# Shaping an antibody interface against a bacterial DUF6455 protein

The target was a bacterial DUF6455 domain-containing protein: MPLLSLYKRMMRKADLMERMIDTVDVRDALETRADHANVLRRAANRCMTCAEPDACQSWLAEHDHADEAPGYCRNHDMFERLKHDIEAERLTHA

The starting antibody Fv, numbered sequentially along each chain, was: VH: QVQLQQSGPRLVRPSQTLSLTCAISGDSVNNKRNVWSWIRQSPSRGLEWLGRTSKRLFIPNDYAVSVKSRITVNPDTSRNQFTLQLNSVTPEDTALYYCARESYGGGILEIWGQGTLVTVSS VL: QSALTQPASVSGSPGQSITISCTGTSSDIGGGSLVSWYQQHPDKAPKVLLYENSYRPSGVSSRFSGSKSGNTASLTISGLQAEDQADYHCSSEDDSFRPVFGGGTKLTVL

This is the structural model for those sequences.
Amino acid sequence: MPLLSLYKRMMRKADLMERMIDTVDVRDALETRADHANVLRRAANRCMTCAEPDACQSWLAEHDHADEAPGYCRNHDMFERLKHDIEAERLTHA
Amino acid sequence: QVQLQQSGPRLVRPSQTLSLTCAISGDSVNNKRNVWSWIRQSPSRGLEWLGRTSKRLFIPNDYAVSVKSRITVNPDTSRNQFTLQLNSVTPEDTALYYCARESYGGGILEIWGQGTLVTVSS
Amino acid sequence: QSALTQPASVSGSPGQSITISCTGTSSDIGGGSLVSWYQQHPDKAPKVLLYENSYRPSGVSSRFSGSKSGNTASLTISGLQAEDQADYHCSSEDDSFRPVFGGGTKLTVL
Repeated sequence: MPLLSLYKRMMRKADLMERMIDTVDVRDALETRADHANVLRRAANRCMTCAEPDACQSWLAEHDHADEAPGYCRNHDMFERLKHDIEAERLTHA
Repeated sequence: QVQLQQSGPRLVRPSQTLSLTCAISGDSVNNKRNVWSWIRQSPSRGLEWLGRTSKRLFIPNDYAVSVKSRITVNPDTSRNQFTLQLNSVTPEDTALYYCARESYGGGILEIWGQGTLVTVSS
Repeated sequence: QSALTQPASVSGSPGQSITISCTGTSSDIGGGSLVSWYQQHPDKAPKVLLYENSYRPSGVSSRFSGSKSGNTASLTISGLQAEDQADYHCSSEDDSFRPVFGGGTKLTVL
């Protein structure tokens, strides 16, 4: 497999992750973290080993918005933790 | 109901800078989910993607190799628009120019402006 | 000097199915790059018909379908109608993930 072809597949998976971030509405939660670069790197690494990229792509094509990622998504729990953390922050500043 | 409305001159002289504007309604140029790009179309070259401005994490700003040394694509938040500047034009830059929104993770030109025919001639 | 090769023209009669091919290389379509298809009526901007090889945006008829095999992508239009008469453009990505286009195909409906 050529290196360019492998790189294209990696970038496709990273962009699918970014699409999921927007679909489940966790971008603000992510961007307000001091460690957001590390969170993104770990999330991207989970997507690189994901066995369901075609299912992910199809699901994203069918959902403009969703409350939570599909159960097969390896970032599902991280997205839910991001939502929980920003909700807790909102309550401490209210 | 996102719409893209183009404006700019129809005639530009060789060696000058071609400047076009694409006004956005129904969306924001700062919307990090979308990417904003320019394309041109001519009988000899067909459709030709020129470049993009992007705030996505994994889709950077980029330009076609053929124009990379002469082109700039910039967002304008205050007017909710984005612009094309193409320097040092020649008659080979004569084309119908389109702006577009790239959607579905970039690279897919979902929404297009109406087109602006630009002639480069002395 | 299109990056992707399409037939210059195809024709069909109302009710028939037709297929438009789009051939690239192992560096684009054959290397796993996704394919989009655009319809363009005279004096109009292109309109996306299919993206990511075969997915239809909302509002696009199921008569339009797409597939990809090896270096070649195909757009199939079933139940051909007069309003399908237009130019059709395929698009993929080059080795640096920039959109590239085929030369376009003029579809004529009897």

All structures were computer models, and every effect on binding was predicted from them rather than measured.

## The heavy-chain loops and light-chain CDR-L2

The first candidate, heavy-chain R33F, was predicted to impair binding relative to the starting design, which served as the initial template. It replaced a positive charge in CDR-H1 with an aromatic ring. Neither antibody could be placed reliably on the target, so no contact could explain the result.

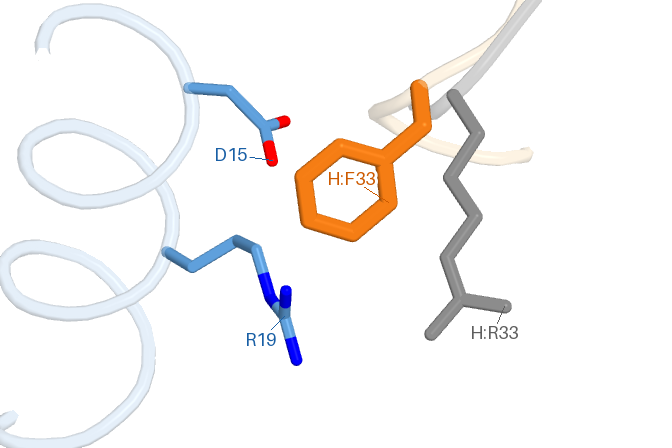
Heavy-chain R33F near target Asp15 and Arg19, with the old binder laid onto the new pose, the old side chain gray, the new one orange and target residues blue. Throughout, dashed lines are the polar contacts of just the one model drawn; some don't hold up in repeat predictions, and the text doesn't count them.

Heavy-chain G105E scored below the template. Glutamate added bulk and negative charge to CDR-H3 where glycine had allowed a flexible backbone, but the binding mode remained uncertain.

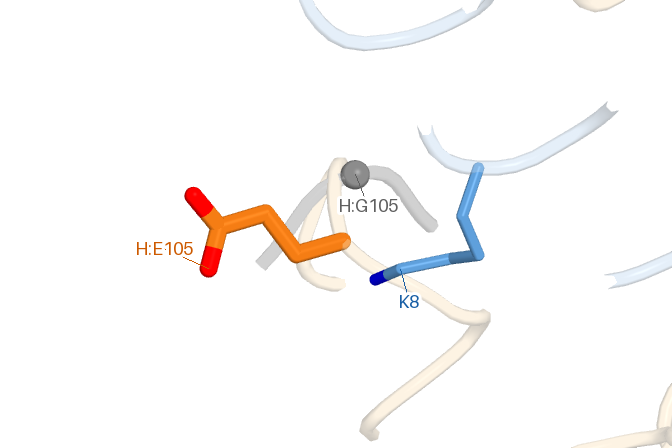
Heavy-chain G105E near target Lys8, with the old binder laid onto the new pose.

Combining heavy-chain R33H and R56H with light-chain Y55N lowered predicted affinity. Long, positive side chains in CDR-H1 and CDR-H2 became shorter, mostly neutral ones, while CDR-L2 lost a ring. No dependable complex emerged, and the changes' effects could not be separated.

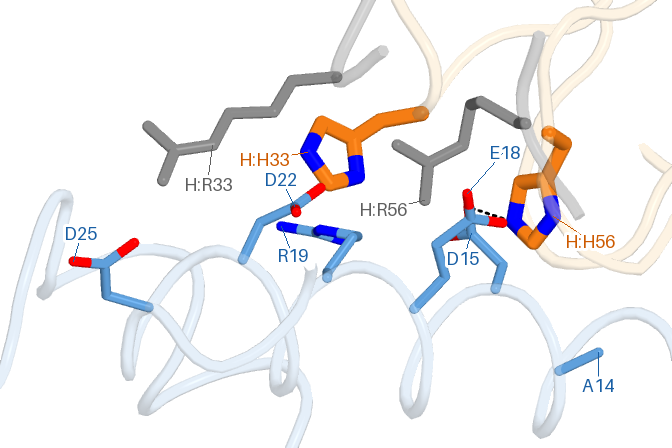
Heavy-chain R56H and R33H with target Ala14, Asp15, Glu18, Arg19, Asp22 and Asp25.

Light-chain Y55Q was predicted to be deleterious. Glutamine could still form hydrogen bonds but lacked tyrosine's flat surface; the model was too uncertain to show whether that mattered.

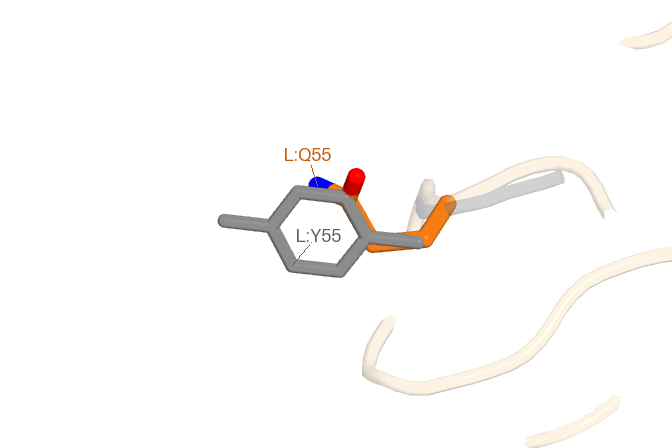
Light-chain Y55Q, with the old binder laid onto the new pose and no target residue close enough to draw.

With heavy-chain G105Y, predicted affinity was lower. Both an acid and an aromatic residue had now fared worse than glycine, perhaps because the loop needed flexibility or space here, though there was still no trustworthy pose to examine.

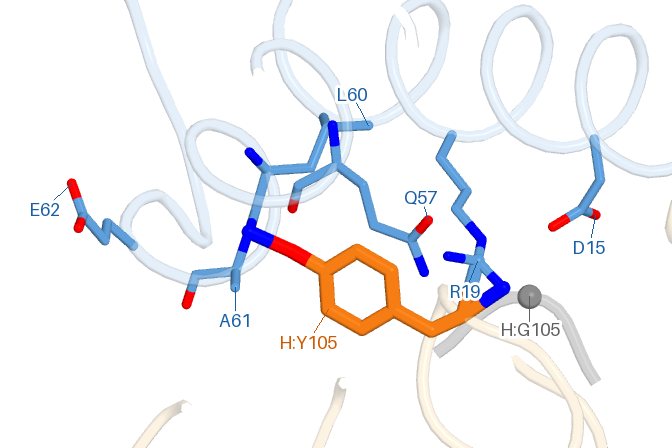
Heavy-chain G105Y with target Asp15, Arg19, Gln57, Leu60, Ala61 and Glu62.

Heavy-chain F58K scored below the template. It exchanged a hydrophobic ring in CDR-H2 for a flexible, charged side chain and left the antibody's placement unresolved.

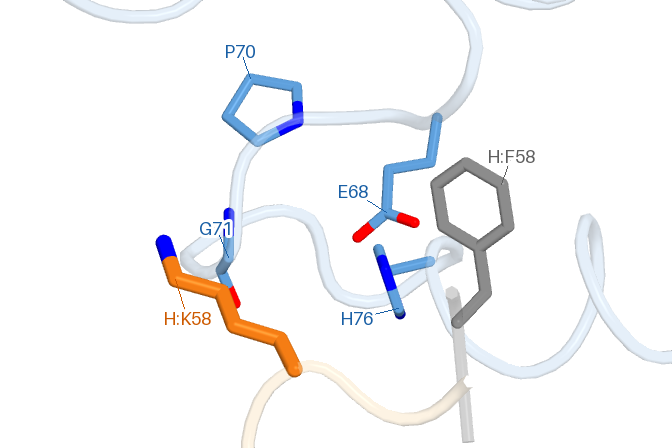
Heavy-chain F58K near target Glu68, Pro70, Gly71 and His76, with the old binder laid onto the new pose.

Heavy-chain L57W was predicted to improve binding greatly. With leucine at this CDR-H2 position the antibody had no well-defined place on the target; with tryptophan it acquired one. The new residue lay against target Ile21, Leu30 and Leu40, as well as Glu18, Arg27 and Glu31. It also formed a hydrogen bond to target Glu31 and a backbone hydrogen bond to Glu18.

Tryptophan offers a broad nonpolar face together with a ring NH that can donate a hydrogen bond. That combination probably suited this hydrophobic patch bordered by charges better than the smaller, wholly nonpolar leucine side chain. This candidate became the template.

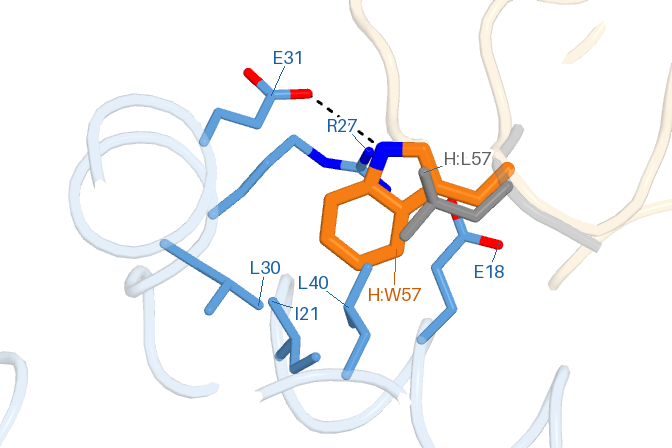
Heavy-chain L57W among target Glu18, Ile21, Arg27, Leu30, Glu31 and Leu40.

## CDR-H2 and the surrounding polar contacts

Light-chain E52T was predicted to be neutral. Glutamate had formed a salt bridge with target Arg19 and a hydrogen bond with Gln57, whereas the shorter threonine only grazed target Asp54 and Gln57. Elsewhere, heavy-chain Lys32 lost its salt bridge to target Glu31 and approached the like-charged Arg27. Heavy-chain Arg33 came near target Arg19 but gained a hydrogen bond to Thr23. These mostly unfavorable shifts did not readily explain the even result, and the change was not kept.

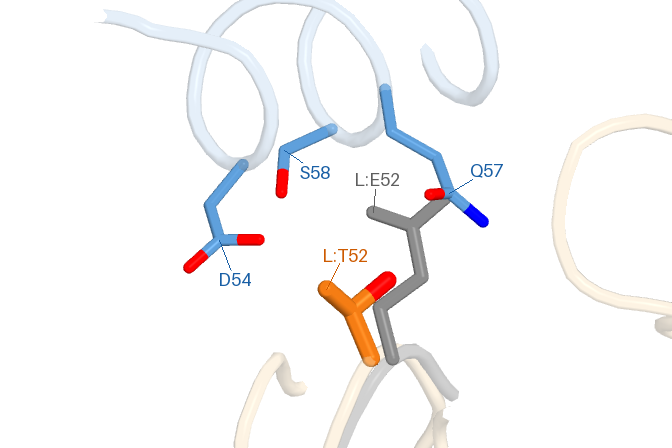
Light-chain E52T near target Asp54, Gln57 and Ser58, with the old binder laid onto the new pose.

The next candidate joined heavy-chain F58Y and G105D to light-chain D95I, and the modelled interface deteriorated sharply. In the template, heavy-chain Phe58 had rested against target Met11, Ala14, Met17 and Glu18, while heavy-chain Gly105 lay at the edge of target Asp15 and Arg19. Light-chain Asp95 had contacted target Leu4 and paired with Lys8.

The candidate no longer had a reliable pose. A hydroxyl in the largely nonpolar methionine patch, an acid near target Asp15 or the missing salt bridge could each have contributed.

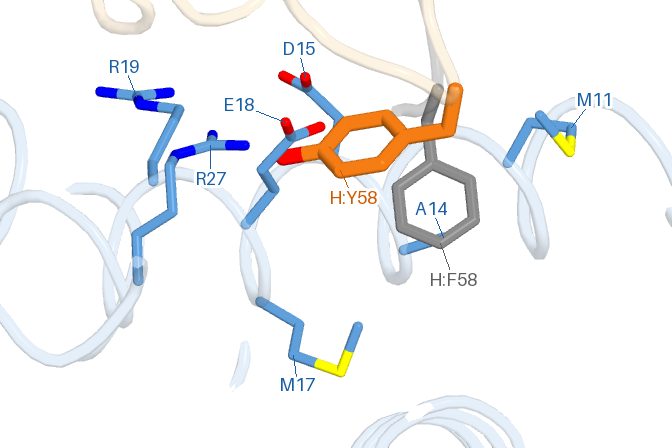
Heavy-chain F58Y laid onto the template's pose, with target Met11, Ala14, Asp15, Met17, Glu18, Arg19 and Arg27.

Heavy-chain W57H with light-chain S33Q and Y51L scored far below the template. Light-chain Ser33 had hydrogen-bonded to target Lys8, and the light-chain framework residue Tyr51 to the backbone of target Ala61, a bond that leucine's side chain could not make. Histidine probably covered too little of the patch that tryptophan had occupied. The binding mode became uncertain, but no single change could be blamed.

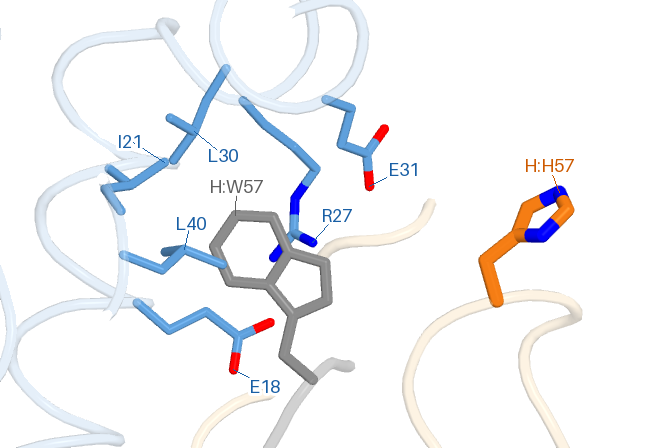
Heavy-chain W57H laid onto the template's pose, with target Glu18, Ile21, Arg27, Leu30, Glu31 and Leu40.

Together, heavy-chain K32Q, R56Y and W57R were predicted to be strongly deleterious. Heavy-chain Lys32 had formed a salt bridge with target Glu31, and heavy-chain Arg56 had done so with Asp15, Glu18 and Asp22, acids lining one face of a target helix. The changes removed those positive charges and introduced one where tryptophan had met hydrophobic residues and target Arg27. This mismatch plausibly explained why no convincing complex remained.

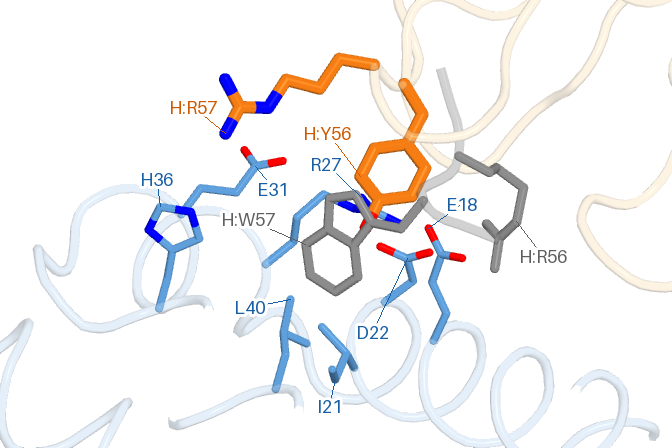
Heavy-chain R56Y and W57R laid onto the template's pose, with target Glu18, Ile21, Asp22, Arg27, Glu31, His36 and Leu40.

For heavy-chain R56N, F58D and G105D, predicted affinity was much lower. The binder gave up both the arginine that had paired with the target's acids and the ring that had covered its methionines. In the template's pose, the new aspartates would have sat near target Asp15 and Glu18. Repulsion and lost packing were thus likely causes, although the candidate itself could not be placed with confidence.

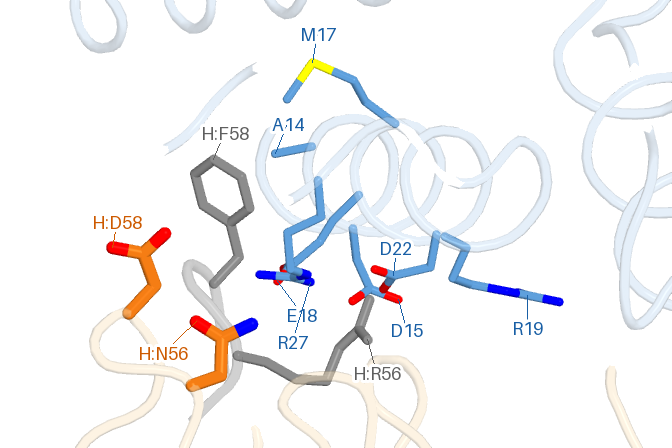
Heavy-chain F58D and R56N laid onto the template's pose, with target Ala14, Asp15, Met17, Glu18, Arg19, Asp22 and Arg27.

## The light chain and the target's N-terminal helix

Light-chain S96F was predicted to be beneficial. Serine at this CDR-L3 position had made no consistent contact, while phenylalanine just reached target Leu4 and Tyr7. Light-chain Glu52 meanwhile lost its hydrogen bond to target Gln57. The ring may have shielded some nonpolar surface, although such faint contacts explained the gain only partly. S96F joined heavy-chain L57W in the template.

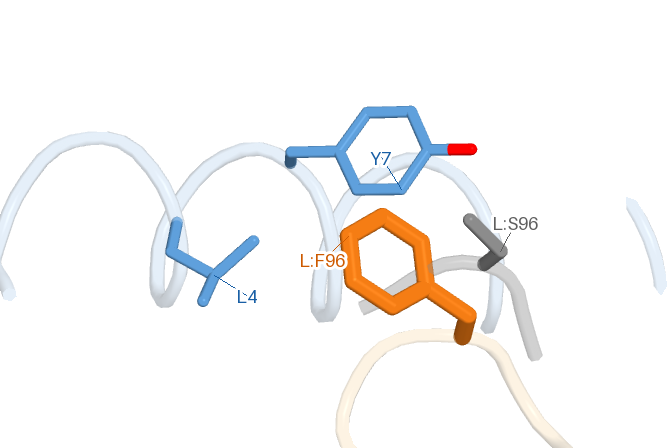
Light-chain S96F beside target Leu4 and Tyr7.

Heavy-chain I59H with light-chain L34E and D95V was predicted to impair binding. Heavy-chain residue 59 only brushed target Asp15 before and after, and light-chain Glu34 kept leucine's contact with target Gln57 while adding a hydrogen bond. Light-chain Val95 touched target Lys8 but lacked aspartate's salt bridge to it and its contact with Leu4.

Backbone hydrogen bonding to target Lys8 shifted from light-chain Ser27 to light-chain Glu93 and Asp94. Heavy-chain Arg33 lost its salt bridge to target Asp64, and light-chain Tyr55 its contact with target Ala61. The lost charge pairs and packing may have outweighed the new hydrogen bonds.

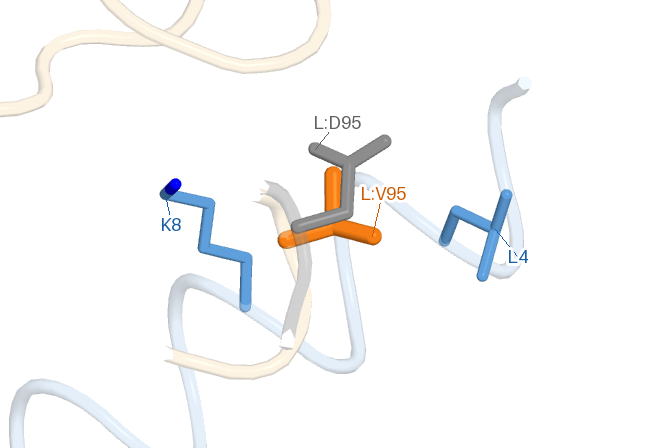
Light-chain D95V beside target Leu4 and Lys8.

Light-chain S33D left predicted affinity about the same. Serine's hydrogen bond to target Lys8 gave way to salt bridges with Lys8 and Arg12. Light-chain Phe96 and Phe97 settled against target Leu4 and Arg12, respectively, and a backbone hydrogen bond to Lys8 passed from light-chain Ser27 to Asp94. Charged groups must shed water to pair, a cost that may have cancelled the apparent gains. The template kept serine.

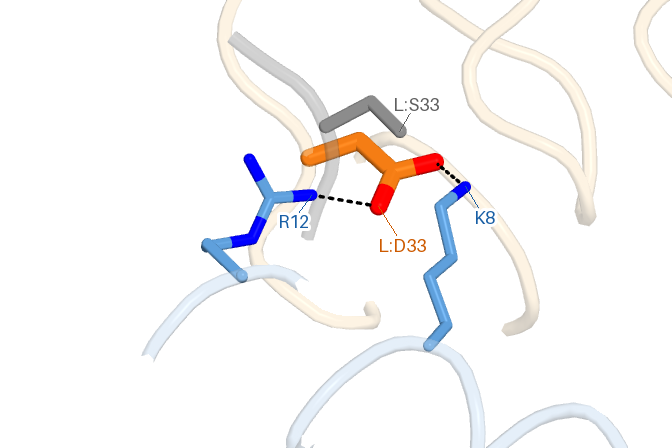
Light-chain S33D beside target Lys8 and Arg12.

## The CDR3 loops and their neighbors

A candidate carrying heavy-chain S103E and L109K and light-chain D95Y scored above the template. Light-chain Tyr95 gave up aspartate's salt bridge but spread across target Met1, Leu4, Ser5 and Lys8, and the adjacent light-chain Phe96 now sat firmly against target Leu4 and Tyr7. Heavy-chain Lys109 formed a salt bridge with target Asp64, where leucine had made no lasting contact, while heavy-chain Arg33 lost its own bridge to that acid. Light-chain Glu52 regained its hydrogen bond to target Gln57. Heavy-chain residue 103 had no steady target partner in either form.

Broader aromatic packing and the new charge pair were both plausible sources of the gain, but neither was tested alone. All three changes entered the template.

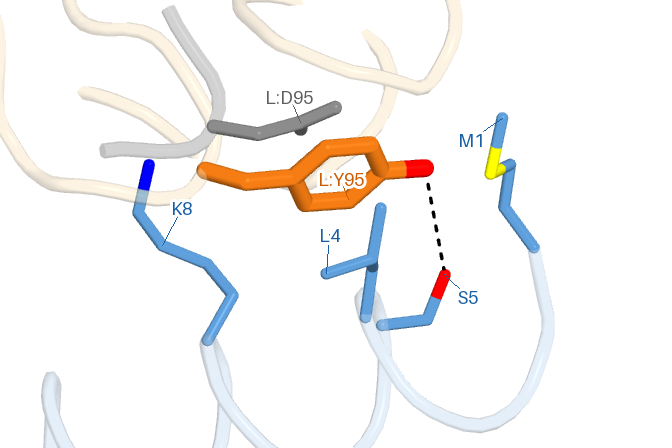
Light-chain D95Y with target Met1, Leu4, Ser5 and Lys8.

With heavy-chain G106K, the modelled interface deteriorated. Glycine had made backbone hydrogen bonds to target Arg19 and Thr23; lysine lost these and made only glancing contact with target Asp64. The salt bridge from heavy-chain Lys109 to Asp64 also disappeared, as did the hydrogen bond from light-chain Glu52 to target Gln57. A long side chain probably kept this part of CDR-H3 from lying close to the target.

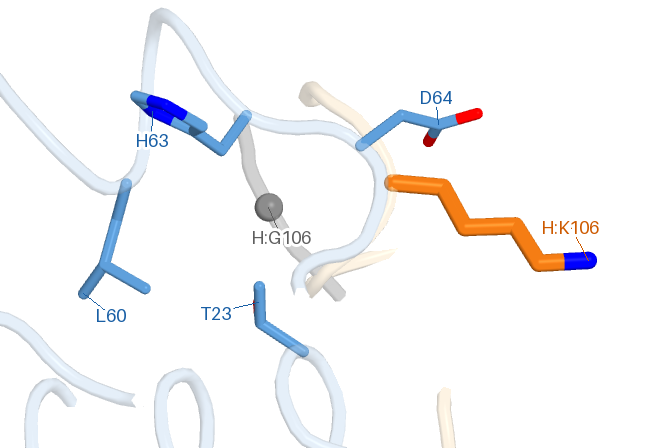
Heavy-chain G106K with target Thr23, Leu60, His63 and Asp64.

Heavy-chain W57Y, combined with light-chain E52W and Y95I, was predicted to be deleterious. Heavy-chain Tyr57 preserved the hydrogen bonds to target Glu18 and Glu31 and the contact with Leu40, but no longer covered Ile21, Arg27 or Leu30. Light-chain Trp52 lay along target Arg19, Gln57, Leu60 and Ala61, at the expense of glutamate's salt bridge and hydrogen bond.

Light-chain Ile95 retained target Leu4 and Lys8 and reached Tyr7, but released Met1 and Ser5. Light-chain Phe96 and Tyr55 lost their packing against target Tyr7 and Glu62, respectively. Reduced aromatic coverage at these sites was a reasonable explanation, though the changes were not separated, and none was kept.

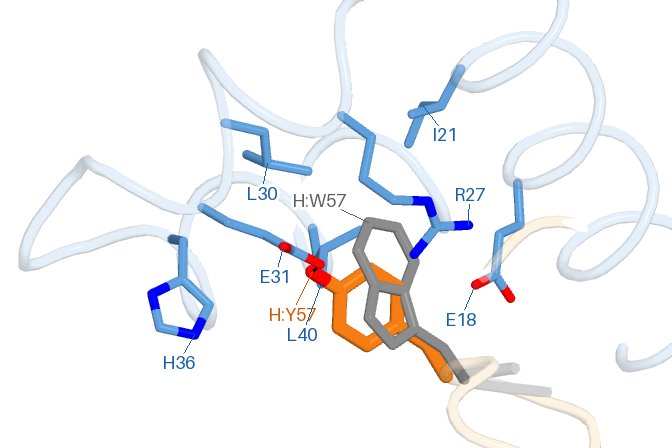
Heavy-chain W57Y among target Glu18, Ile21, Arg27, Leu30, Glu31, His36 and Leu40.

## The whole interface

The best design carried heavy-chain L57W, S103E and L109K with light-chain D95Y and S96F. Its predicted affinity was far higher than that of the starting antibody, and its interface was modelled with confidence.

Its sequence was: VH: QVQLQQSGPRLVRPSQTLSLTCAISGDSVNNKRNVWSWIRQSPSRGLEWLGRTSKRWFIPNDYAVSVKSRITVNPDTSRNQFTLQLNSVTPEDTALYYCAREEYGGGIKEIWGQGTLVTVSS VL: QSALTQPASVSGSPGQSITISCTGTSSDIGGGSLVSWYQQHPDKAPKVLLYENSYRPSGVSSRFSGSKSGNTASLTISGLQAEDQADYHCSSEDYFFRPVFGGGTKLTVL

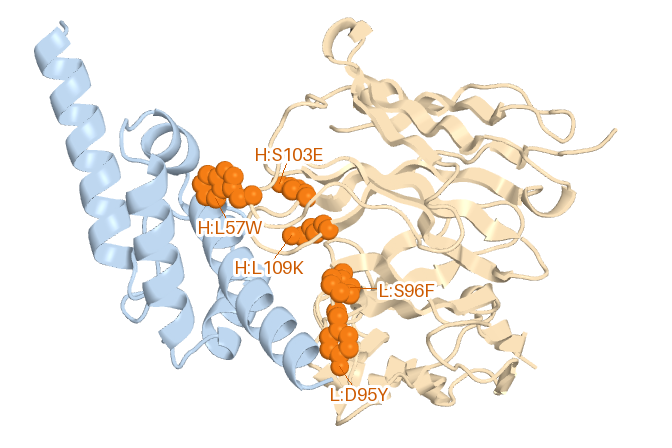
The whole final complex, with the target pale blue, the binder pale orange and the side chains that differ from the start as orange spheres.

Above all, the predictions favored tryptophan at heavy-chain position 57, where it covered target Ile21, Leu30 and Leu40 and hydrogen-bonded to Glu31. Around it, the preferred models had a nonpolar ring at heavy-chain 58 against target Met11 and Met17, and positive side chains at heavy-chain 56 and 32 for the target acids Glu18, Asp22 and Glu31. They also retained heavy-chain Arg33, which bonded to the target backbone at Asp22 and Asp64.

At the target's N-terminal helix, the predictions favored aromatic residues at light-chain 95 and 96, around target Leu4, Tyr7 and Lys8. Farther along the target, they favored light-chain Tyr51 and Tyr55 near Ala61 and Glu62, and heavy-chain Lys109 opposite Asp64. Support for light-chain Tyr51 and Tyr95 and heavy-chain Lys109 came only from combined changes.

The predictions argued against replacing heavy-chain Gly105 or Gly106. Candidates also scored lower when they included a smaller or charged residue at heavy-chain 57, a more polar one at heavy-chain 58, or valine or isoleucine at light-chain 95, although most of these came with other changes. Adding salt bridges at light-chain 33 or removing one at light-chain 52 made little predicted difference. The single changes that raised predicted affinity both brought an aromatic side chain to a hydrophobic patch on the target's helices.